The binder covers a patch where a helix runs beside a strand on a sensor histidine kinase from an unclassified Campylobacter.

Target sequence: MAISKAAHTISNLYEDLTILRLNKKYEENEEVNLSHVVSERLEFFSLNLKQKGINLTADIKDVTLVTSKFKVRKIVDNLLSNAVKYSNEGGDVSVKLDKKALVVTNSGQGISKENLPHIFDLYTRFDEANGGFGIGLNIVKKFCDELKFKVNCKSSGGITEFKVTF

Starting binder, a nanobody: QVQLQESGGGSVQAGGSLTLSCAASGYTSGILAMGWFRQAPGKENEGVAAINVITDRTTYADSVKGRFTISRDNAKDTVYLRMNSLKPEDTAIYYCASGVVSGLRPDFVDYWGQGTQVTVSS

Predicted structure:
Amino acid sequence: MAISKAAHTISNLYEDLTILRLNKKYEENEEVNLSHVVSERLEFFSLNLKQKGINLTADIKDVTLVTSKFKVRKIVDNLLSNAVKYSNEGGDVSVKLDKKALVVTNSGQGISKENLPHIFDLYTRFDEANGGFGIGLNIVKKFCDELKFKVNCKSSGGITEFKVTF
Amino acid sequence: QVQLQESGGGSVQAGGSLTLSCAASGYTSGILAMGWFRQAPGKENEGVAAINVITDRTTYADSVKGRFTISRDNAKDTVYLRMNSLKPEDTAIYYCASGVVSGLRPDFVDYWGQGTQVTVSS
């Protein structure tokens, strides 16, 4: 199980790098049940959450949009991956979805005011210290821009919130 | 803060059928999965069936596939386990379970019901 997860994580990283380099293949609009996407991806990350002892809460309303299923799934995956990485052992992760937004919140490491404006940049200095932010959040920003969504991050008091507004 | 109430247990002869139900109450807005586990005397707790209440995706233990069906009410707070072709080895206390993650692992369960006895005589 641990070997399978490591291989799966590496495969996801290669996929993210490929997306950044090729950038055109996955443009299609269809009716997407965001509630299904979020629920399925929460199940996908469930072992990672459990292994860190994270308290997961979710409030998922019924939401369907005409959008790209692939891009939405990548947004969700990257937000959830970051929440797992940057939560403390035994921390909290909250996922809320309604007609207006997807909100992912974690307790743990904060993002400094100095770094906050740069978290969506490609290859930020956070990568080396924390193992993330550089590629995954850049993909989130890129896909949000393409889908005409907005993404914002707030971080203070040990609470980090990413909000994707549709 | 979630309470789970099972009903529908009882005794049947081998080959018979029973339907269990489980009603959830309390703070149910955070329930994304419900399911059934069972424990026979002297045996470990085993997952039987689970349903994701957002997607309606179902999962079954190999021992019950084709015989048991999990479903839910459109009101969303009640799940059912229809058990057909019952065998004596299905005899167990059946527990309703709920949480955020669907599956047959007991460590993913956030809330348990009190259990209902199912007895299948040969």
């Amino acid at each position: 199980m641990a070997i399978s997860k490591a291989a799966h994580t590496i495969s996801n990283l290669y996929e993210d790098l490929t997306i950044l380099r090729l950038n055109k293949k996955y443009e299609e609009n269809e009716e997407v049940n965001l509630s299904h996407v979020v629920s399925e991806r929460l199940e996908f990350f469930s072992l990672n959450l459990k292994q860190k002892g994270i308290n997961l809460t979710a409030d998922i309303k019924d939401v369907t949009l005409v959008t790209s299923k692939f891009k939405v799934r990548k947004i969700v995956d990257n937000l959830l991956s970051n929440a797992v990485k940057y939560s403390n052992e035994g921390g909290d992760v909250s996922v809320k979805l309604d007609k207006k937004a997807l909100v992912v919140t974690n307790s743990g490491q904060g993002i400094s005011k100095e770094n906050l404006p740069h978290i969506f940049d490609l290859y930020t200095r956070f990568d080396e210290a924390n193992g993330g932010f550089g590629i995954g959040l850049n993909i989130v920003k890129k896909f949000c821009d393409e889908l005409k969504f907005k993404v914002n991050c707030k971080s203070s008091g040990g609470i980090t919130e990413f909000k994707v507004t549709f | 803060q979630v309470q789970l109430q099972e009903s529908g247990g009882g005794s049947v002869q081998a080959g018979g059928s029973l339907t269990l139900s489980c009603a959830a109450s309390g703070y149910t807005s955070g329930i994304l999965a419900m399911g059934w586990f069972r424990q026979a005397p002297g045996k470990e707790n085993e997952g039987v069936a689970a349903i994701n209440v957002i997607t309606d995706r179902t999962t079954y233990a190999d021992s019950v596939k084709g015989r048991f069906t999990i479903s839910r009410d459109n009101a969303k707070d009640t799940v059912y386990l229809r058990m057909n072709s019952l065998k004596p080895e299905d005899t167990a206390i059946y527990y309703c379970a709920s949480g955020v993650v669907s599956g047959l692992r007991p460590d993913f369960v956030d809330y348990w019901g009190q259990g209902t006895q199912v007895t299948v005589s040969s």

Numbering is sequential along each chain, not by an antibody scheme. Of the nanobody's binding loops, CDR1 meets the target's strand at Ala58 and Ile60, CDR2 meets the helix from Ser35 to Glu43, and CDR3 continues to Lys50 and reaches Leu56. Mutations are always in the binder. All structures and changes in binding here are computed, not measured.

Problem: A candidate has serine in place of Thr55 in CDR2 and glutamine in place of Arg105 in CDR3. Thr55 rests on target His36, while Arg105 grazes target Leu47. What is the verdict?

Solution: Strongly detrimental, by prediction. The binder cannot be placed reliably, so no contacts show which mutation is responsible. The starting design remains the parent sequence, the best so far and the basis for further mutations.

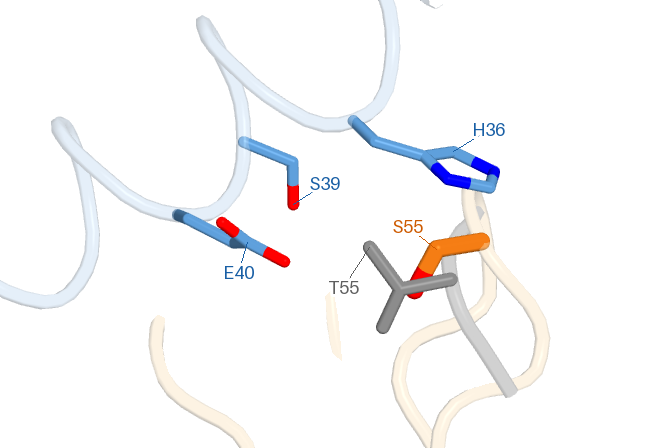
Serine (orange) in place of Thr55 (gray), with target His36, Ser39 and Glu40 (blue). Dashes in these pictures mark polar contacts in a single prediction; the text follows the consensus of the predictions, so the two can differ.

Problem: Serine in place of Thr55 now comes with methionine in place of Arg105, at the same contacts with target His36 and Leu47. True or false: this pair would boost affinity.

Solution: False; predicted affinity falls steeply, again without a dependable pose. The shared loss of threonine's methyl group may matter, but both candidates also remove the arginine.

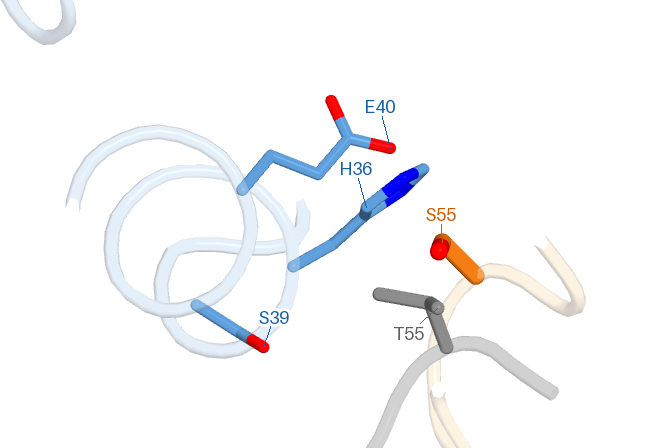
Serine in place of Thr55, beside target His36, Ser39 and Glu40.

Problem: Take isoleucine in place of Arg57 in CDR2 and asparagine in place of Asp110 in CDR3. Arg57 forms a salt bridge with target Glu43, and Asp110 has no lasting contact. Does this version bind better than the parent sequence?

Solution: Yes, predicted binding improves greatly, and both mutations are carried forward. Ile57 makes no stable contact, and Asn110 only brushes target Asn55 and Leu56. In CDR1, however, Tyr27 and Ser29 gain hydrogen bonds to target Asp59, and Tyr27 also rests against it. A better seat on the strand may outweigh the lost salt bridge, though neither mutation can be credited alone.

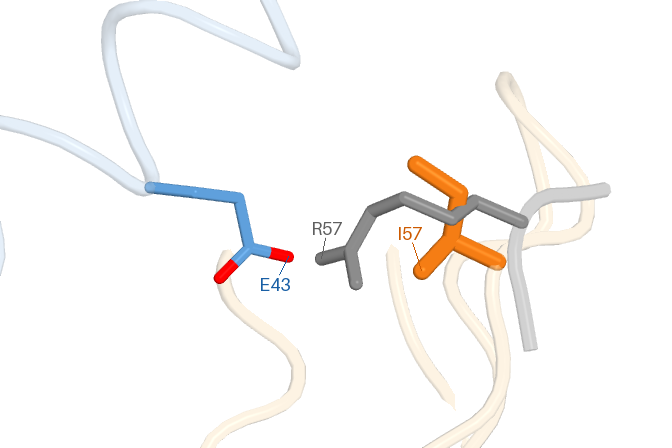
Isoleucine in place of Arg57, with target Glu43.

Problem: Leu32 in CDR1 lies against target Ala58 and Ile60. If we introduce methionine in place of Leu32, should we expect improvement?

Solution: No, expect a decline. Met32 touches target Ser39 and Ile60 but leaves Ala58. Binder Ile54 gains contact with target His36, while binder Val101 and Arg105 lose target Leu42 and Leu47, respectively. Methionine is also hydrophobic, so leucine's shape probably matters between helix and strand.

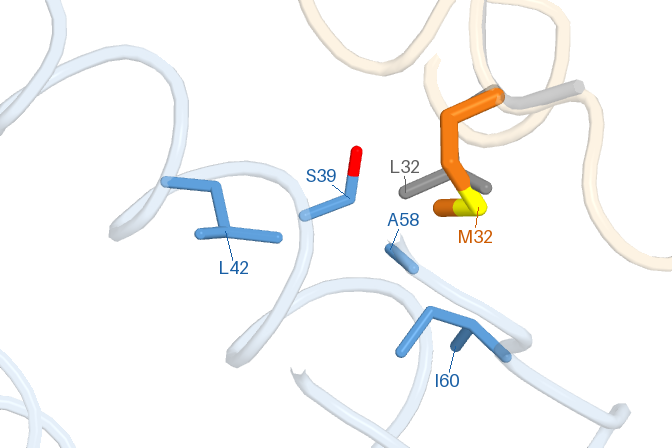
Methionine in place of Leu32, among target Ser39, Leu42, Ala58 and Ile60.

Problem: Gly30 in CDR1 just reaches target Ala58. What is the verdict on serine in place of Gly30?

Solution: Beneficial in the prediction, and Ser30 joins the parent sequence. It lightly touches target Ala58 and Asp59. Binder Leu32 and Ile54 gain packing against target Ser39 and His36, respectively, while binder Arg105 loses target Leu47. With so little direct contact, serine may help by making the loop less flexible than glycine does.

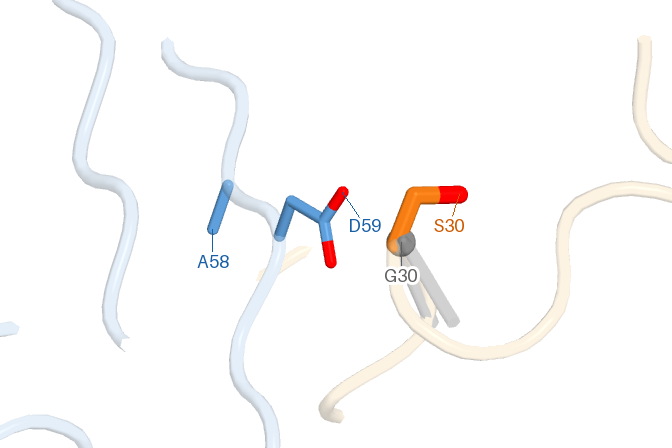
Serine in place of Gly30, near target Ala58 and Asp59.

Problem: A candidate has lysine in place of Tyr27 and glutamine in place of Ser102. Tyr27 leans on and hydrogen-bonds to target Asp59; Ser102, in CDR3, hydrogen-bonds to target Glu43 through backbone and side chain. True or false: affinity would rise.

Solution: False; computed affinity drops sharply, and no trustworthy pose emerges. Lysine may be a poor substitute for the aromatic ring despite its complementary charge, or glutamine may be too long for serine's bonds.

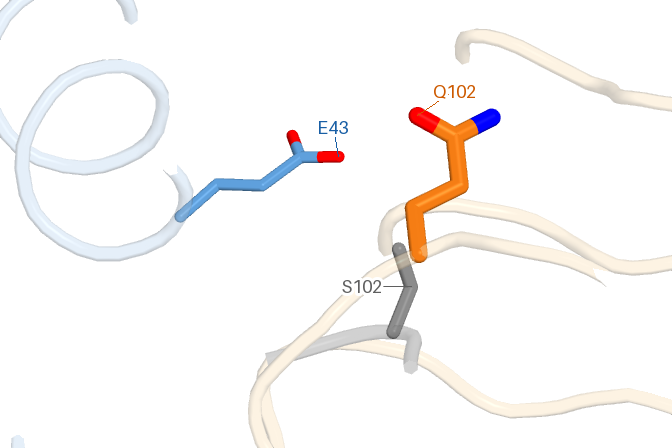
Glutamine in place of Ser102, with target Glu43.

Problem: CDR3 receives threonine in place of Val100 and aspartate in place of Phe108. Val100 nestles among target Leu42, Leu56, Thr57 and Ala58, and Phe108 covers target Ser46 and Lys50. Is binding improved over the parent sequence?

Solution: No, modelled binding declines greatly. The pose shifts, Thr100 only skims target Glu43, Ser46 and Leu56, and Asp108 has no steady partner. Binder Leu32 gains target Leu42, but Tyr27 and Ser29 lose their hold on target Asp59. Polar side chains probably cannot supply the nonpolar packing that seats CDR3, though the two mutations' shares are unknown.

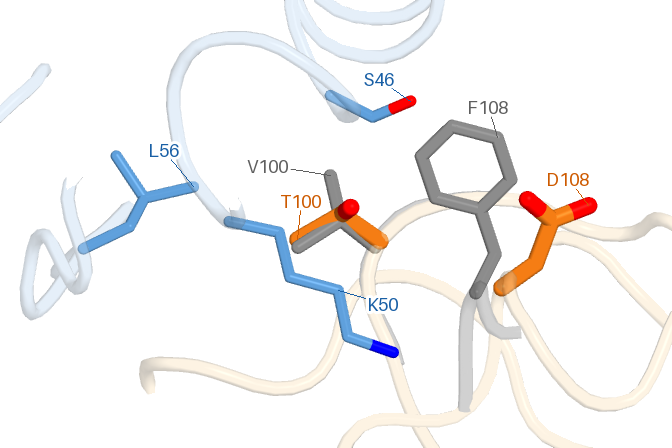
Threonine in place of Val100 and aspartate in place of Phe108, with the parent overlaid on the candidate's pose beside target Ser46, Lys50 and Leu56.

Problem: Ser29 in CDR1 hydrogen-bonds to target Asp59 and pairs backbone to backbone with target Ile60. With tryptophan in place of Ser29, should we expect a better binder?

Solution: No, expect a large decline. The binder's placement becomes uncertain. A bulky ring probably cannot fit where the backbones approach so closely, and serine's hydroxyl is lost too.

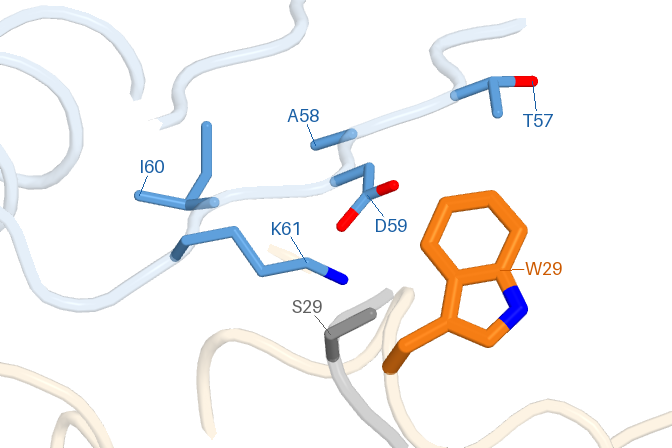
Tryptophan in place of Ser29, along target Thr57 through Lys61.

Problem: Consider glycine in place of both Tyr27 and Asp107. Tyr27 engages target Asp59, while Asp107 in CDR3 lies against target Lys50 and forms a salt bridge with it. What is the verdict?

Solution: Highly detrimental to predicted binding. Neither glycine keeps a contact, and binder Leu32 loses target Ala58. Stripping side chains from both the strand and helix contacts is the likely cause, perhaps compounded by floppier loops.

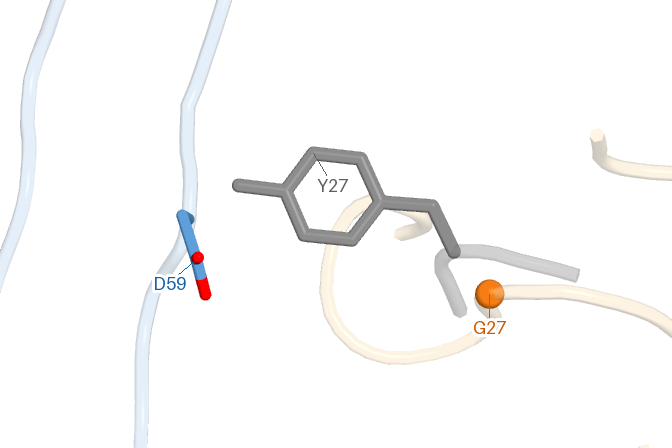
Glycine in place of Tyr27, with target Asp59.

Problem: Leu32 touches target Ser39, Ala58 and Ile60, and Phe108 sits on target Ser46 and Lys50. True or false: isoleucine in place of Leu32, with leucine in place of Phe108, would boost affinity.

Solution: False; predicted affinity goes far down, with no reliable pose. Both mutations preserve hydrophobic character, which suggests that branching or size matters at one or both positions.

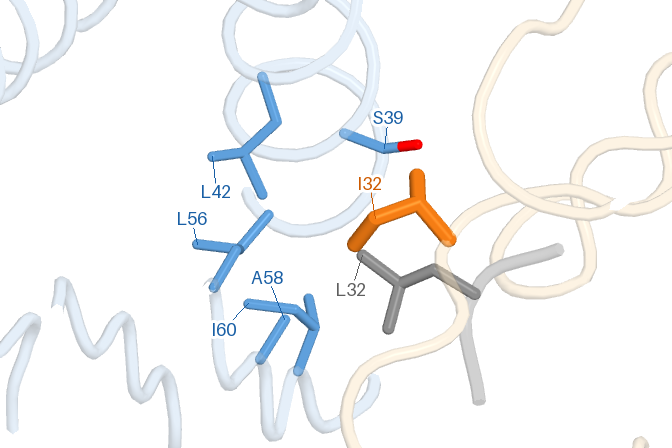
Isoleucine in place of Leu32, among target Ser39, Leu42, Leu56, Ala58 and Ile60.

Problem: A candidate carries only asparagine in place of Asp107, the salt-bridge partner of target Lys50. Compared with the parent sequence, does it bind better?

Solution: No, computed binding is much weaker. Asn107 makes only glancing contact with the lysine, and binder Ile54 loses target Ser35. Asparagine is about the size of aspartate but neutral, so the negative charge appears to be what counts, consistent with the glycine candidate.

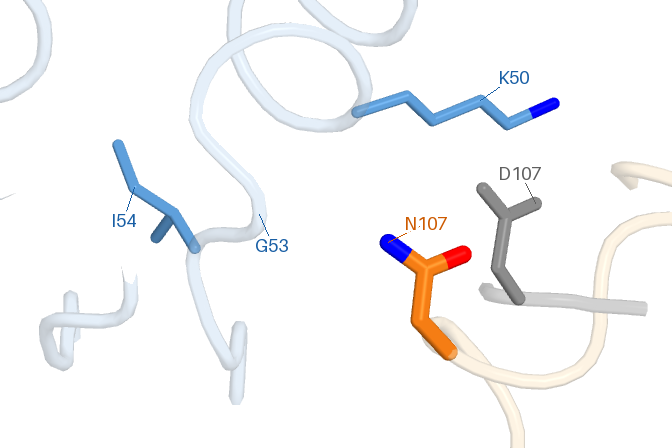
Asparagine in place of Asp107, near target Lys50, Gly53 and Ile54.

Problem: Phe108 rests on target Ser46 and Lys50, and Asn110 brushes target Leu56. If we introduce leucine in place of Phe108 and lysine in place of Asn110, should the binder improve?

Solution: No, expect a steep decline, with no credible pose to inspect. Every candidate lacking Phe108 so far fares badly, hinting that its broad ring matters, but each also carries another mutation.

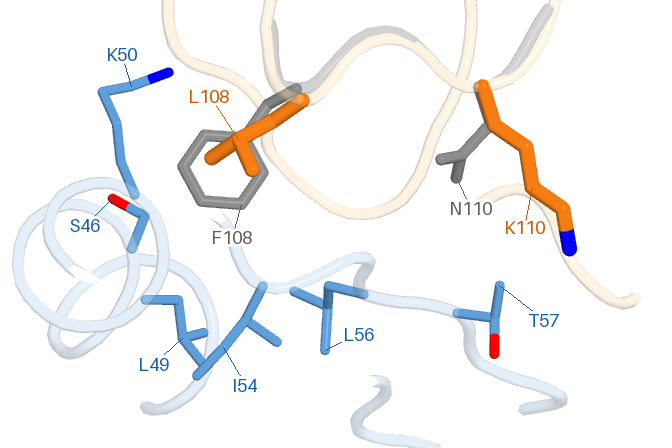
Leucine in place of Phe108 and lysine in place of Asn110, overlaid on the parent's pose near target Ser46, Lys50 and Leu56.

Problem: Thr55 contacts target His36, and Ser102 hydrogen-bonds to target Glu43. What is the verdict on asparagine in place of Thr55 with glutamine in place of Ser102?

Solution: Severely detrimental, as modelled, and the binding geometry is unresolved. The larger amides may not fit where compact hydroxyl side chains meet the helix. Gln102 recurs from an earlier poor candidate, but neither case isolates it.

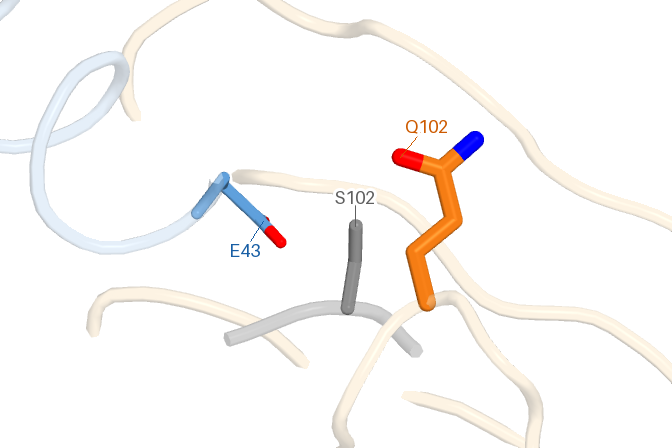
Glutamine in place of Ser102, overlaid on the parent's pose beside target Glu43.

Problem: Leu32 fits against target Ser39, Ala58 and Ile60, and Thr55 against target His36. True or false: glutamine in place of both Leu32 and Thr55 would raise affinity.

Solution: False; expected affinity is far lower, and the binder finds no convincing position. An amide probably suits leucine's largely nonpolar niche poorly, although the longer side chain at binder position 55 could contribute.

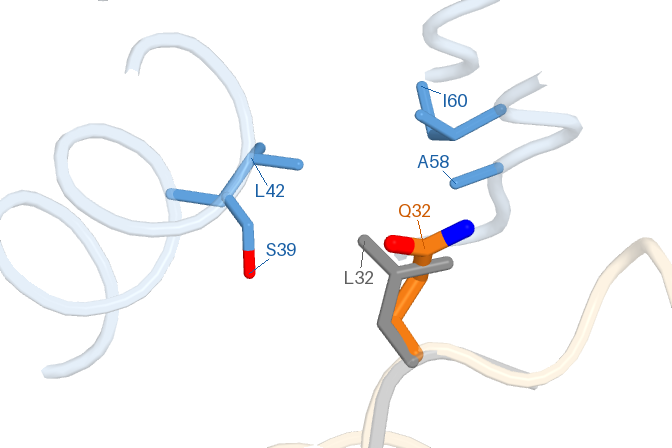
Glutamine in place of Leu32, overlaid on the parent's pose among target Ser39, Leu42, Ala58 and Ile60.

Problem: Tyr27 offers target Asp59 both packing and a hydrogen bond. Does aspartate in place of Tyr27 improve on the parent sequence?

Solution: No, predicted binding declines. Asp27 loses those interactions and brings a negative charge close to target Asp59. Repulsion probably adds to the cost of removing tyrosine.

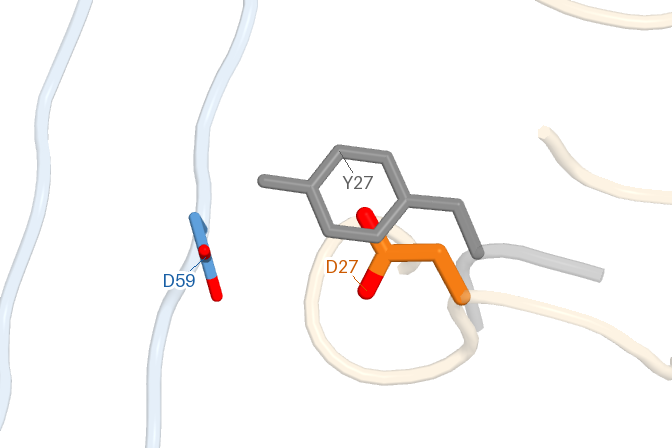
Aspartate in place of Tyr27, with target Asp59.

Problem: Val100 contacts target Leu42 and Leu56 through Ala58, while Asn110 grazes target Leu56. Should we expect improvement from alanine in place of Val100 and isoleucine in place of Asn110?

Solution: No, expect a large decline. The binder adopts a different pose, with Ala100 against target Glu43. Ile110 lies on target Ser46 and Lys50 and makes a backbone hydrogen bond to that lysine. Alanine may be too small to anchor the loop, or isoleucine may draw it elsewhere.

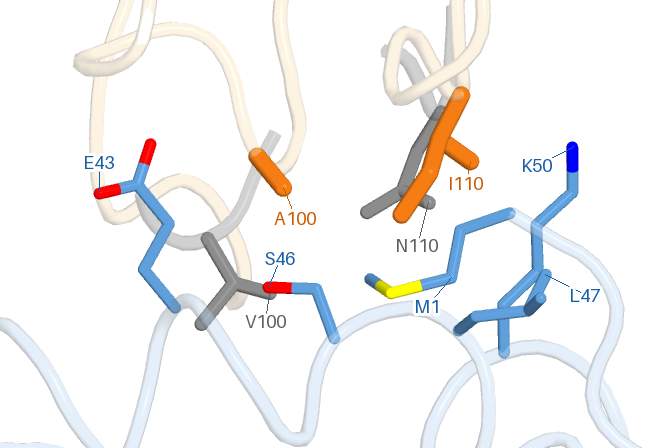
Alanine in place of Val100 and isoleucine in place of Asn110, with the parent overlaid on the candidate's pose near target Glu43, Ser46, Leu47 and Lys50.

The best design overall has serine in place of Gly30, isoleucine in place of Arg57 and asparagine in place of Asp110. Its interface is modelled with confidence, and its predicted binding is far better than the starting design's.

Final sequence: QVQLQESGGGSVQAGGSLTLSCAASGYTSSILAMGWFRQAPGKENEGVAAINVITDITTYADSVKGRFTISRDNAKDTVYLRMNSLKPEDTAIYYCASGVVSGLRPDFVNYWGQGTQVTVSS

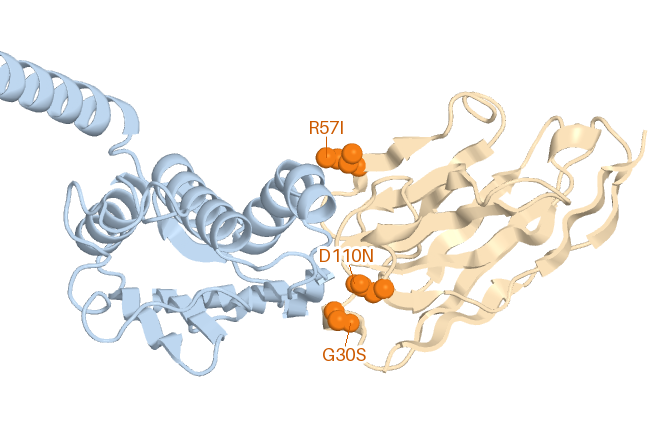
The final complex, with the target pale blue, the binder pale orange and the side chains that differ from the start as orange spheres.

Along the target's strand, the predictions favor hydrogen-bond donors for Asp59: binder Tyr27 and a small Ser29, whose backbone also pairs with target Ile60. Serine is preferred to glycine at binder position 30. Between strand and helix, they favor well-fitted hydrophobic side chains, with binder Leu32 against target Ala58 and Ile60, and Val100 against target Leu42 and Leu56.

Along the helix, the favored design covers target His36 with Ile54 and Thr55, rests Val101 on target Leu42, Glu43 and Ser46, and hydrogen-bonds to that glutamate through neutral Asn52 and Ser102. A salt bridge there appears dispensable, since binder Ile57 and Asn110 are favored as a pair. Target Lys50, by contrast, calls for a negative charge at binder position 107, with the ring of Phe108 alongside.

The predictions argue against bulk at binder position 29, an acid at 27, methionine at 32 and a neutral residue at 107. They also favor keeping Thr55, Val100, Ser102, Arg105 and Phe108, though that evidence comes only from paired mutations.